The target is D-aminoacyl-tRNA deacylase from Percomorphaceae.

Target sequence: MIIFVCLSSSAVFHRSIRLQARTVIQQCSHAKVKIKPALDGTDAQWAEVGDFGLVVYVCFFHGATEDVTHDMANKLMTTRLFRKNAGHSVSLLDLPGSILFVPQDSLLGKTAPNRRMQYIGGCELWWGAQLFSNLVSVCRELMSGSAKCTSAGVKVEHGLYGQKQEISLTSVEPLTVLLEF

Starting antibody Fv, numbered sequentially along each chain: VH: QVQLVQSGAEVKKPGSSVKVSCKASGGSLDDDLVSWVRQAPGQGLEWMGWILPLFNIPNYAQKFQGRVIITADESSNTAYMELNSLKSEDTAVYYCAKEERLRTGGLLSTGGSPLSIWGQGTMVTVSS VL: DIVLTQTPLSLPVSLGDQASISCRSSQSLVNSNGNNVLHWYLQKPGQSPKLLIYKASNRFSGVPDRFSGSGSGTDFTLKISRVEAEDLGVYFCSQSLFFHPLTFGAGTKLELK

In silico complex, binder last:
């Protein structure tokens, strides 16, 4: 937990001393999340990414602000997460690759003393939904500014915030990483 | 361009409920927040709440918490505002409004952009 | 809730006059991106509000250049350089700061003397 030291008598800068967001990321060759079930002869609808991508499970904590979504988008899109042949690392934007955001409030989970799970400290539903929507929008803007991403047809896909979701993921080496913001 | 068309005027008795519809055409309702704003005769504008139609997740102004229900129906591209336990002071024109989505995430992100598209308004009269 | 105070509440003018309307916020309207999320609307009699100025100083599409917005932080101004008959009506300021309830000023009625 890091607080900016007060270096100005008239301006005190406090970054939030609490965790704003938690993500678990995985590399994938294919991933999809069901956004609409099969009904009345109509097939289920899926938000889907293929051919090397990133799946990002996301939760937001109470007090998270819009700033965290810009920080998240920049780090997720520009950190050199992907190893190429010869040990060279590239970002998702330079790969290029698609990304699937999956809302996952279970990431709030901690064990309680009675060996139960507790899920506390999260945003109100409407607050987290707005943050999630903004995160996706910022990521799409970053991709639209990349000629490499545009020419490759890579995309930002997402699940439905606040809803139970069925997910399917295929990966040889998922490279699971926890990133907190 | 997106247009918002609202249901017609209504006359209601105290204690009853009203449900106003707001149908989008020329674009999807789902791409940003839809706000509900009312205006009593001769008065200013009062925000009632909004909904993220894509997720069907509303947020209500404190004053209306417990009396208002805002919903969205993706299949009909329509948002709804229901106000219960009507009183004479609920006599007002009710508007739905949304921002026109642009390509920039920062300008058009949820919360922080202006209401550029307004429905025509729905007069609700609550007469004793 | 963020309170917006408009002055004056009534502004009688002659056609061709310059008009100036003030909006003061109970707190800063600068968002995390450095934008002032203060907007101006015109509501003509019997019509829905129409957006004029967004983010303090940006004219919305189709708005004549005689309308200008300025200000930052808590103090904002809408100016009309030469009032025309079509400009008559009620002007509202509004703020849309992220995670705050949307609020409006009480309105300023621009009317003929």
């Amino acid at each position: 937990m890091i607080i900016f030291v007060c270096l100005s008598s008239s301006a005190v800068f406090h970054r939030s001393i609490r965790l704003q967001a938690r993500t678990v990321i995985q590399q994938c060759s294919h991933a999809k999340v069901k956004i609409k079930p099969a009904l009345d002869g109509t097939d289920a609808q899926w938000a889907e990414v293929g051919d090397f991508g990133l799946v990002v499970y996301v939760c937001f904590f109470h007090g998270a602000t819009e700033d965290v979504t810009h920080d998240m988008a920049n780090k997720l899109m520009t950190t050199r997460l992907f190893r190429k042949n010869a040990g060279h690392s590239v970002s998702l934007l330079d790969l290029p690759g698609s990304i699937l955001f999956v809302p996952q409030d279970s990431l709030l989970g901690k064990t309680a003393p009675n060996r139960r799970m507790q899920y506390i400290g999260g945003c109100e539903l409407w607050w987290g939904a707005q943050l999630f929507s903004n995160l996706v929008s910022v990521c799409r803007e970053l991709m639209s500014g990349s000629a490499k991403c545009t020419s490759a047809g890579v995309k930002v896909e997402h699940g439905l915030y606040g809803q139970k979701q069925e997910i399917s993921l295929t990966s040889v080496e998922p490279l699971t990483v926890l990133l907190e913001f | 361009q997106v247009q918002l068309v609202q249901s017609g005027a209504e006359v209601k008795k105290p204690g009853s409920s009203v449900k106003v519809s707001c149908k989008a055409s020329g674009g999807s309702l789902d791409d940003d927040l839809v706000s509900w704003v009312r205006q009593a005769p001769g008065q200013g504008l009062e925000w009632m709440g909004w909904i993220l139609p894509l997720f069907n997740i509303p947020n209500y102004a404190q004053k209306f918490q417990g009396r208002v229900i805002i919903t969205a129906d993706e299949s009909s591209n329509t948002a709804y505002m229901e106000l219960n336990s009507l009183k004479s002071e609920d006599t007002a024109v009710y508007y739905c409004a949304k921002e026109e989505r642009l390509r920039t995430g920062g300008l058009l992100s949820t919360g922080g952009s202006p209401l550029s598209i307004w429905g025509q308004g729905t007069m609700v009269t609550v007469s004793s | 809730d963020i309170v917006l105070t408009q002055t004056p509440l009534s502004l009688p003018v002659s056609l061709g006059d310059q008009a100036s309307i003030s909006c003061r916020s109970s707190q800063s309207l600068v968002n995390s991106n450095g934008n002032n999320v203060l907007h101006w609307y015109l509501q003509k009699p019997g019509q829905s509000p129409k957006l004029l100025i967004y983010k303090a100083s940006n004219r919305f599409s189709g708005v004549p250049d005689r309308f200008s917005g300025s200000g930052s932080g808590t103090d904002f101004t809408l100016k009309i350089s030469r009032v025309e008959a079509e400009d008559l009506g009620v002007y509202f300021c509004s703020q849309s700061l992220f995670f705050h309830p949307l609020t409006f000023g009480a309105g300023t009625k621009l009317e003929l003397k």

All structures and effects described here are computed predictions, and none has been confirmed by experiment.

## Mutant 1: heavy 55

The swap is heavy Phe55→Tyr in CDR-H2, where the phenylalanine lies against target Phe132, His158, Leu160 and Tyr161. Following this swap, the antibody is predicted to bind far less tightly than the starting design, which remains the baseline. The model cannot place the mutant reliably. Tyrosine adds only a hydroxyl, so this largely hydrophobic pocket may have neither room nor a partner for it.

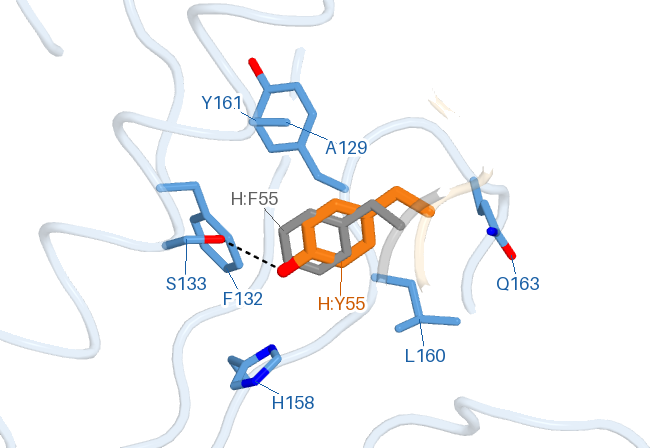
Heavy Phe55→Tyr near target Phe132, His158, Leu160 and Tyr161, with the old side chain gray, the new one orange and the target's residues blue. Here and below, any dashes link polar atoms that lie close in one sampled model; a bond that most other predictions lack is treated as absent in the text.

## Mutant 2: heavy 54 and 101

Heavy Leu54→Phe in CDR-H2 comes with heavy Arg101→Met in CDR-H3. The leucine rests on target His158, and the arginine grazes target Ser137. Once both are introduced, the modelled interaction weakens sharply, and no dependable binding geometry emerges. The ring may crowd His158, or the arginine's polar tip may be missed; the pair cannot tell us which.

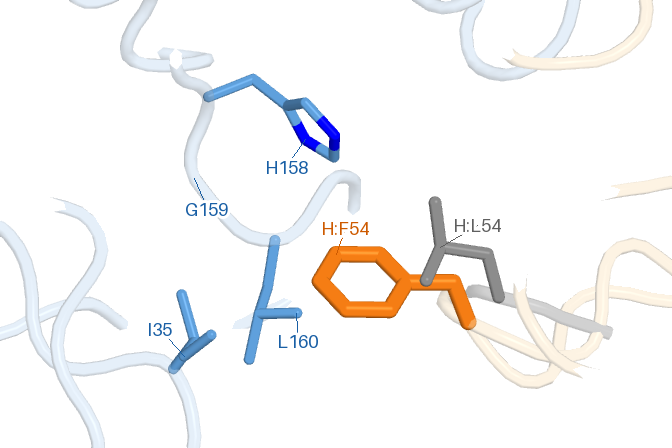
Heavy Leu54→Phe beside target His158, Gly159 and Leu160.

## Mutant 3: heavy 55 and 103

Heavy Phe55→Thr replaces the ring in the pocket around target Phe132, and heavy Arg103→Tyr replaces a CDR-H3 residue that just reaches target Glu141. Scoring the pair suggests much poorer binding. The docking is too uncertain to read contacts from. Threonine probably underfills the pocket, while tyrosine gives up a positive charge near the glutamate, and either could matter.

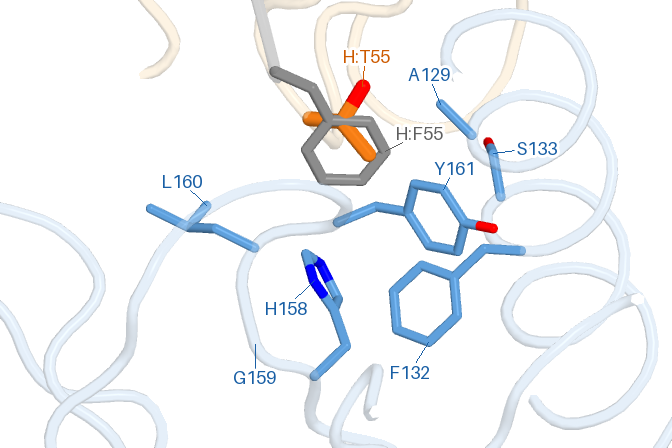
Heavy Phe55→Thr among target Phe132, His158, Leu160 and Tyr161.

## Mutant 4: light 99

Light Phe99→Ile alters a CDR-L3 residue that leans on target Thr65 and Trp127. Predicted binding goes down steeply, and the antibody finds no settled position. In this baseline, the contact with Trp127 may depend on a broad, flat ring that branched isoleucine cannot imitate.

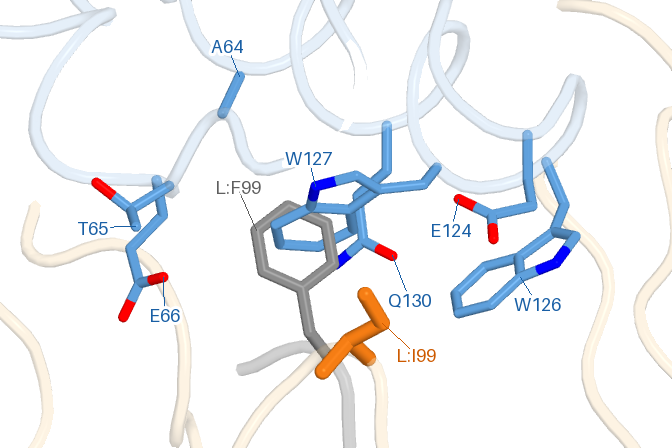
Light Phe99→Ile near target Thr65 and Trp127.

## Mutant 5: heavy 57

Heavy Ile57→Phe changes a CDR-H2 side chain nestled among target Leu125, Trp126, Ala129 and Tyr161. In silico, the swap should greatly lower affinity. No trustworthy complex results. Both residues are hydrophobic, so shape is the likelier problem, with the ring fitting poorly between helix and loop.

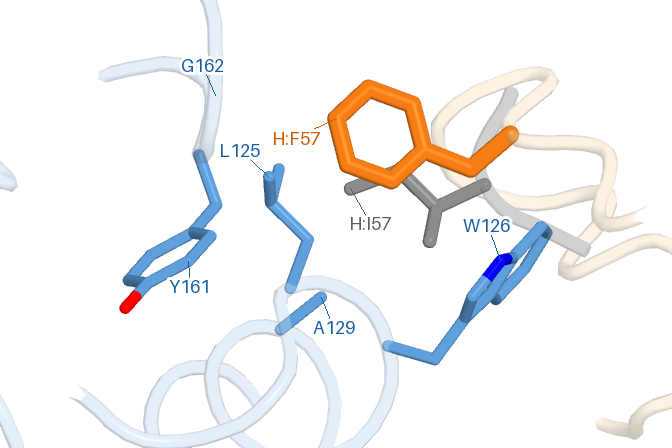
Heavy Ile57→Phe among target Leu125, Trp126, Ala129 and Tyr161.

## Mutant 6: light 32

Light Ser32→Asn replaces a CDR-L1 residue that hydrogen-bonds to target Glu66 and Asp67. The swap is a predicted loss for binding, and the placement is uncertain. Asparagine can also donate hydrogen bonds, but its longer side chain may miss the geometry that serine's hydroxyl achieves.

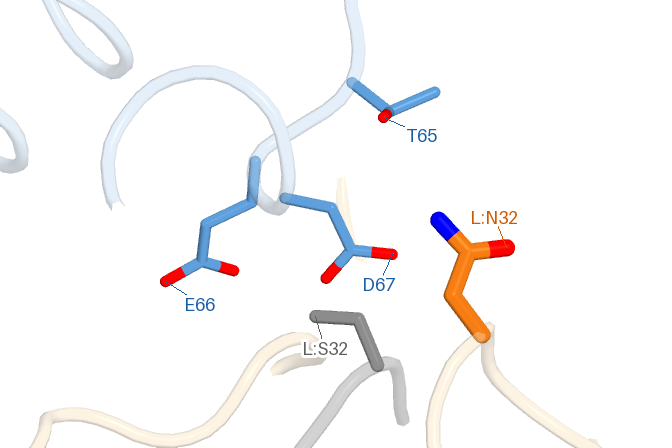
Light Ser32→Asn beside target Thr65, Glu66 and Asp67.

## Mutant 7: heavy 112

Heavy Gly112→Ser adds a side chain at a CDR-H3 position with no consistent target contact. Following this swap, the antibody is expected to bind more tightly, and the mutant becomes the baseline. The serine brushes target Glu66, and heavy Phe55 picks up target Ala129. These modest contacts hardly explain the gain; serine may also steady the loop by removing a flexible glycine.

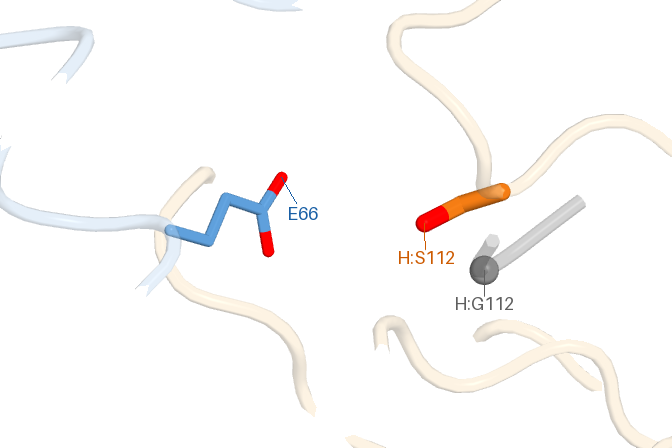
Heavy Gly112→Ser near target Glu66.

## Mutant 8: light 99

Light Phe99→Asn removes a ring that now contacts target Ala64, Thr65, Trp127 and Leu131. Once it is introduced, the computed interaction becomes far weaker, with no credible docking. As with isoleucine, the likely cause is the loss of aromatic packing on which this baseline relies.

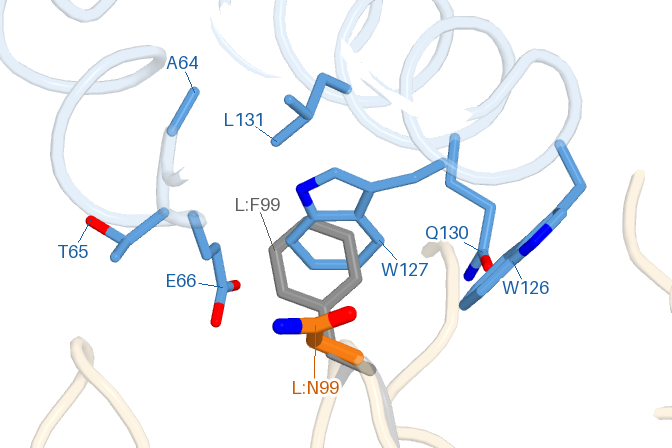
Light Phe99→Asn among target Ala64, Thr65, Trp127 and Leu131.

## Mutant 9: heavy 57 and 101, light 99

The swaps are heavy Ile57→Leu, heavy Arg101→Ile and light Phe99→Pro. The isoleucine sits by target Trp126 and Tyr161, the arginine now hydrogen-bonds to target Ser137, and the phenylalanine covers target Trp127. Scoring the combination suggests much poorer binding, and the model offers no firm arrangement. Reshaping a hydrophobic contact, deleting a hydrogen bond and constraining CDR-L3 are all plausible causes, but none is isolated.

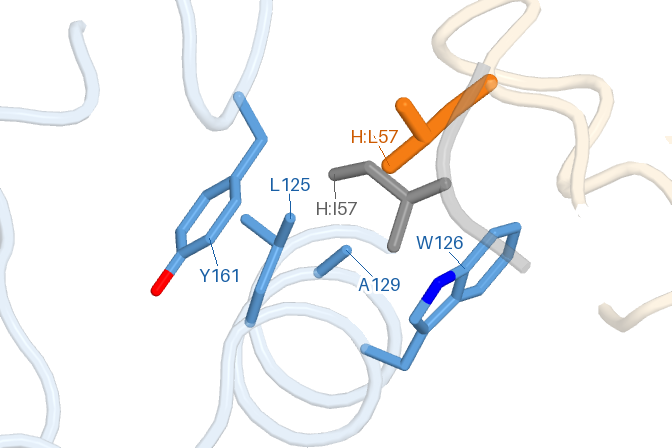
Heavy Ile57→Leu among target Leu125, Trp126, Ala129 and Tyr161.

## Mutant 10: heavy 33, 55 and 59

Heavy Leu33→Tyr, Phe55→Tyr and Asn59→Ser come together. Leu33, in CDR-H1, skims target Gln130; Phe55 occupies the pocket at target Phe132; and Asn59, in CDR-H2, rests on target Trp126. Predicted binding falls a long way, leaving the complex poorly defined. Tyrosine at heavy 55 could account for this, given mutant 1, so little can be concluded about the other swaps.

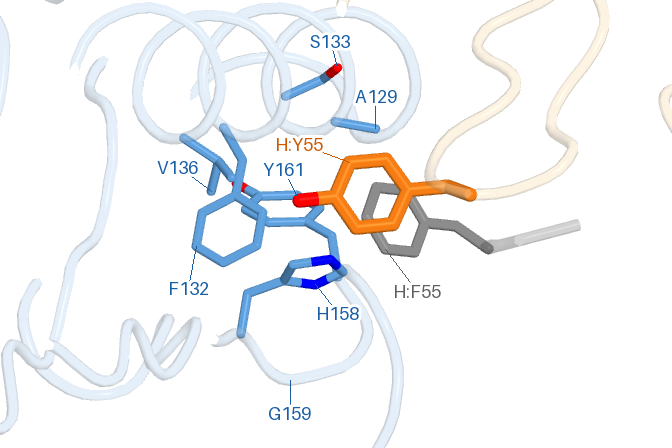
Heavy Phe55→Tyr near target Ala129, Phe132, His158 and Tyr161.

## Mutant 11: heavy 108, light 98

Heavy Leu108→Pro in CDR-H3 is paired with light Phe98→Glu in CDR-L3. The leucine makes no lasting contact, while the phenylalanine lies on target Glu66, Gln130 and Leu131. In silico, the pair should raise affinity greatly, and both swaps enter the baseline.

The proline packs against target Ser137, Val138 and Glu141, and its backbone hydrogen-bonds to target His70 and Asn134. Heavy Leu107 joins in at target His70 and Val138, and heavy Leu52 reaches target Gln130. Light Glu98 only skirts target Glu66 and Trp127, and light Phe99 lets go of target Thr65. Proline may hold CDR-H3 in a shape that suits these helices, though removing the light-chain ring could also make room for the loop.

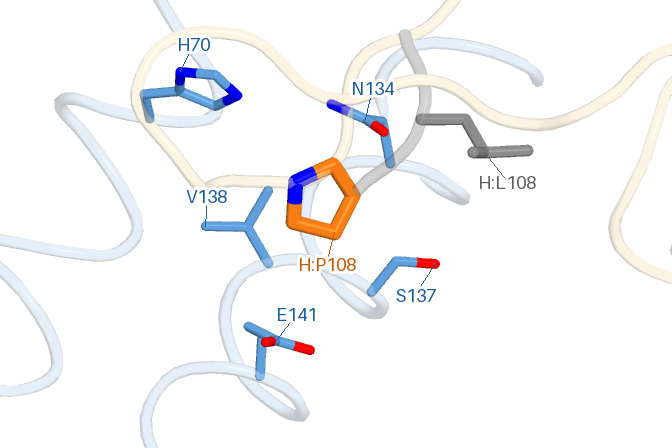
Heavy Leu108→Pro by target His70, Asn134, Ser137, Val138 and Glu141, with the old binder laid onto the new pose.

## Mutant 12: heavy 110, light 33 and 99

The swaps are heavy Thr110→Ile, light Asn33→Thr and light Phe99→Asn. Thr110, in CDR-H3, contacts target Gln130 and Asn134 and makes a backbone hydrogen bond to target Glu66. Asn33, in CDR-L1, also hydrogen-bonds to Glu66, and Phe99 now lies on target Trp126 and Trp127. Together they are a predicted gain for binding, and all are carried forward.

Heavy Ile110 keeps the Gln130 and Asn134 packing, light Thr33 moves to target Asp67, and light Asn99 retains Trp127. The old bonds to Glu66 disappear, but heavy Ser112 forms one, and light Ser32 bonds to the backbone of Glu66 and Asp67. This rearranged network may help, although no single swap can be credited. Asparagine at light 99 was costly in mutant 8; plausibly the ring matters less now that CDR-H3 is engaged.

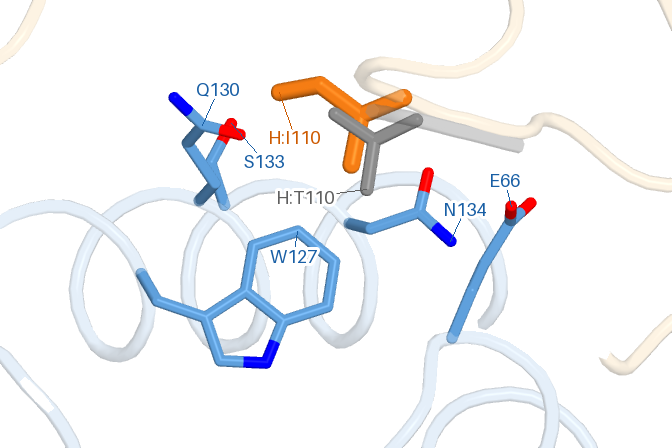
Heavy Thr110→Ile near target Glu66, Gln130 and Asn134.

## Mutant 13: light 32

Light Ser32→Gly removes a side chain that sits against target Thr65 and Asp67 and hydrogen-bonds to the backbone of target Glu66 and Asp67. Following this swap, the antibody is predicted to bind less tightly. Glycine keeps only a faint contact with Asp67, and heavy Ile110's new contacts with target Glu66 and Trp127 apparently do not compensate. Taken with mutant 6, this suggests the site needs a short hydrogen-bond donor.

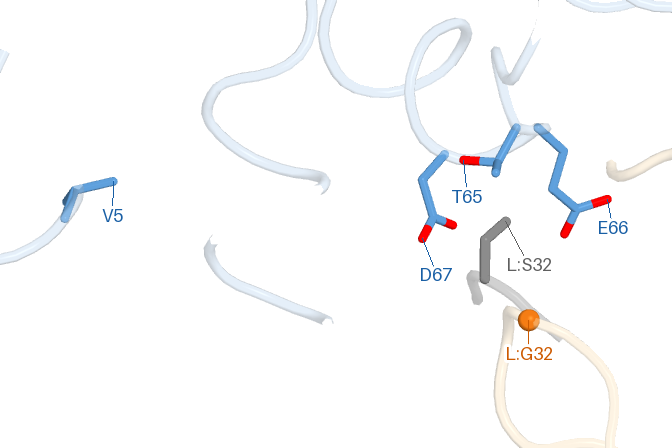
Light Ser32→Gly beside target Thr65, Glu66 and Asp67.

## Mutant 14: heavy 59

Heavy Asn59→Met changes a residue resting on target Trp126. Once it is introduced, the modelled interaction stays about the same, so the baseline keeps asparagine. Methionine lies on the same tryptophan, which suggests that this contact accepts either polar or nonpolar chemistry.

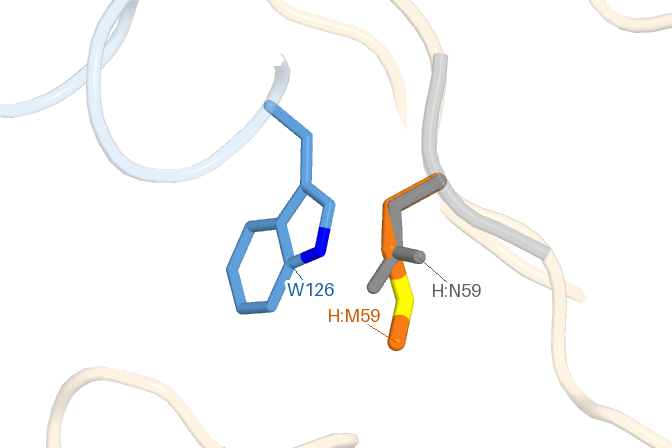
Heavy Asn59→Met against target Trp126.

## Mutant 15: heavy 52 and 107

Heavy Leu52→Ile in CDR-H2 accompanies heavy Leu107→Glu in CDR-H3. Leu52 contacts target Ala129 and Gln130, and Leu107 contacts target His70 and Val138. Scoring the pair suggests poorer binding, so neither is kept.

Ile52 preserves its contacts, while Glu107 hydrogen-bonds to His70 but leaves Val138. Elsewhere on the heavy chain, Pro108 loses its bond to target Asn134 and Ser112 its bond to target Glu66. Ile110 gains Glu66, and Phe55 replaces Ile57 on Ala129. A charge on the hydrophobic patch may unseat CDR-H3, but the isoleucine cannot be ruled out.

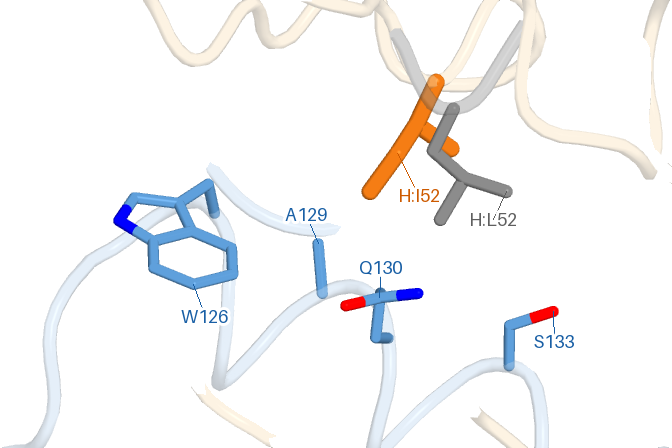
Heavy Leu52→Ile near target Ala129 and Gln130.

## What the predictions favor

The best design is mutant 12, predicted to bind far better than the start, with a confidently modelled interface. It carries heavy Leu108→Pro, Thr110→Ile and Gly112→Ser, and light Asn33→Thr, Phe98→Glu and Phe99→Asn.

Final sequence: VH: QVQLVQSGAEVKKPGSSVKVSCKASGGSLDDDLVSWVRQAPGQGLEWMGWILPLFNIPNYAQKFQGRVIITADESSNTAYMELNSLKSEDTAVYYCAKEERLRTGGLPSIGSSPLSIWGQGTMVTVSS VL: DIVLTQTPLSLPVSLGDQASISCRSSQSLVNSTGNNVLHWYLQKPGQSPKLLIYKASNRFSGVPDRFSGSGSGTDFTLKISRVEAEDLGVYFCSQSLENHPLTFGAGTKLELK

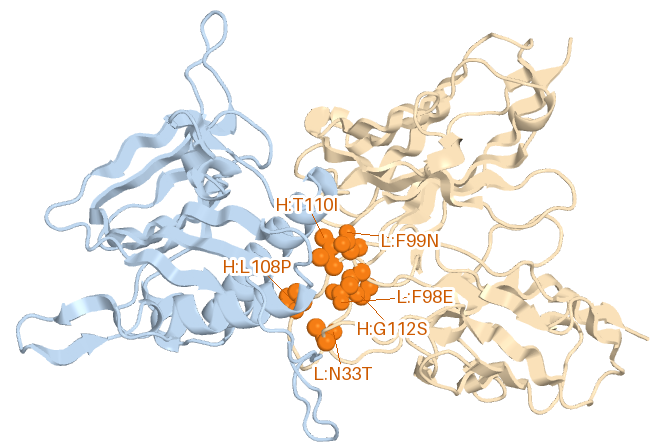
The final complex, with the target pale blue, the binder pale orange and side chains that differ from the start as orange spheres.

The predictions favor closely fitted hydrophobic side chains in CDR-H2: phenylalanine at heavy 55 for the pocket at target Phe132 and Tyr161, and isoleucine at heavy 57 beside target Trp126. Tyrosine at the former and phenylalanine at the latter are best avoided, whereas heavy 59 accepts asparagine or methionine.

In CDR-H3, they favor heavy Leu107, Pro108 and Ile110 across target His70, Gln130, Asn134 and Val138, with caution about a charge at 107. Heavy Arg101 hydrogen-bonds to target Ser133 and Ser137, and heavy Arg103 forms a salt bridge with target Glu141. All these assignments rest on modelled contacts and combined swaps.

Around target Glu66 and Asp67, the predictions favor small hydroxyl groups, namely serine at light 32 and heavy 112, each supported by single swaps. Light Glu98 hydrogen-bonds to the Glu66 backbone but sits near its like charge, so its own value is uncertain. Light 99 appears to need its ring against target Trp127 in the earlier baselines, and accepts asparagine only alongside the later swaps.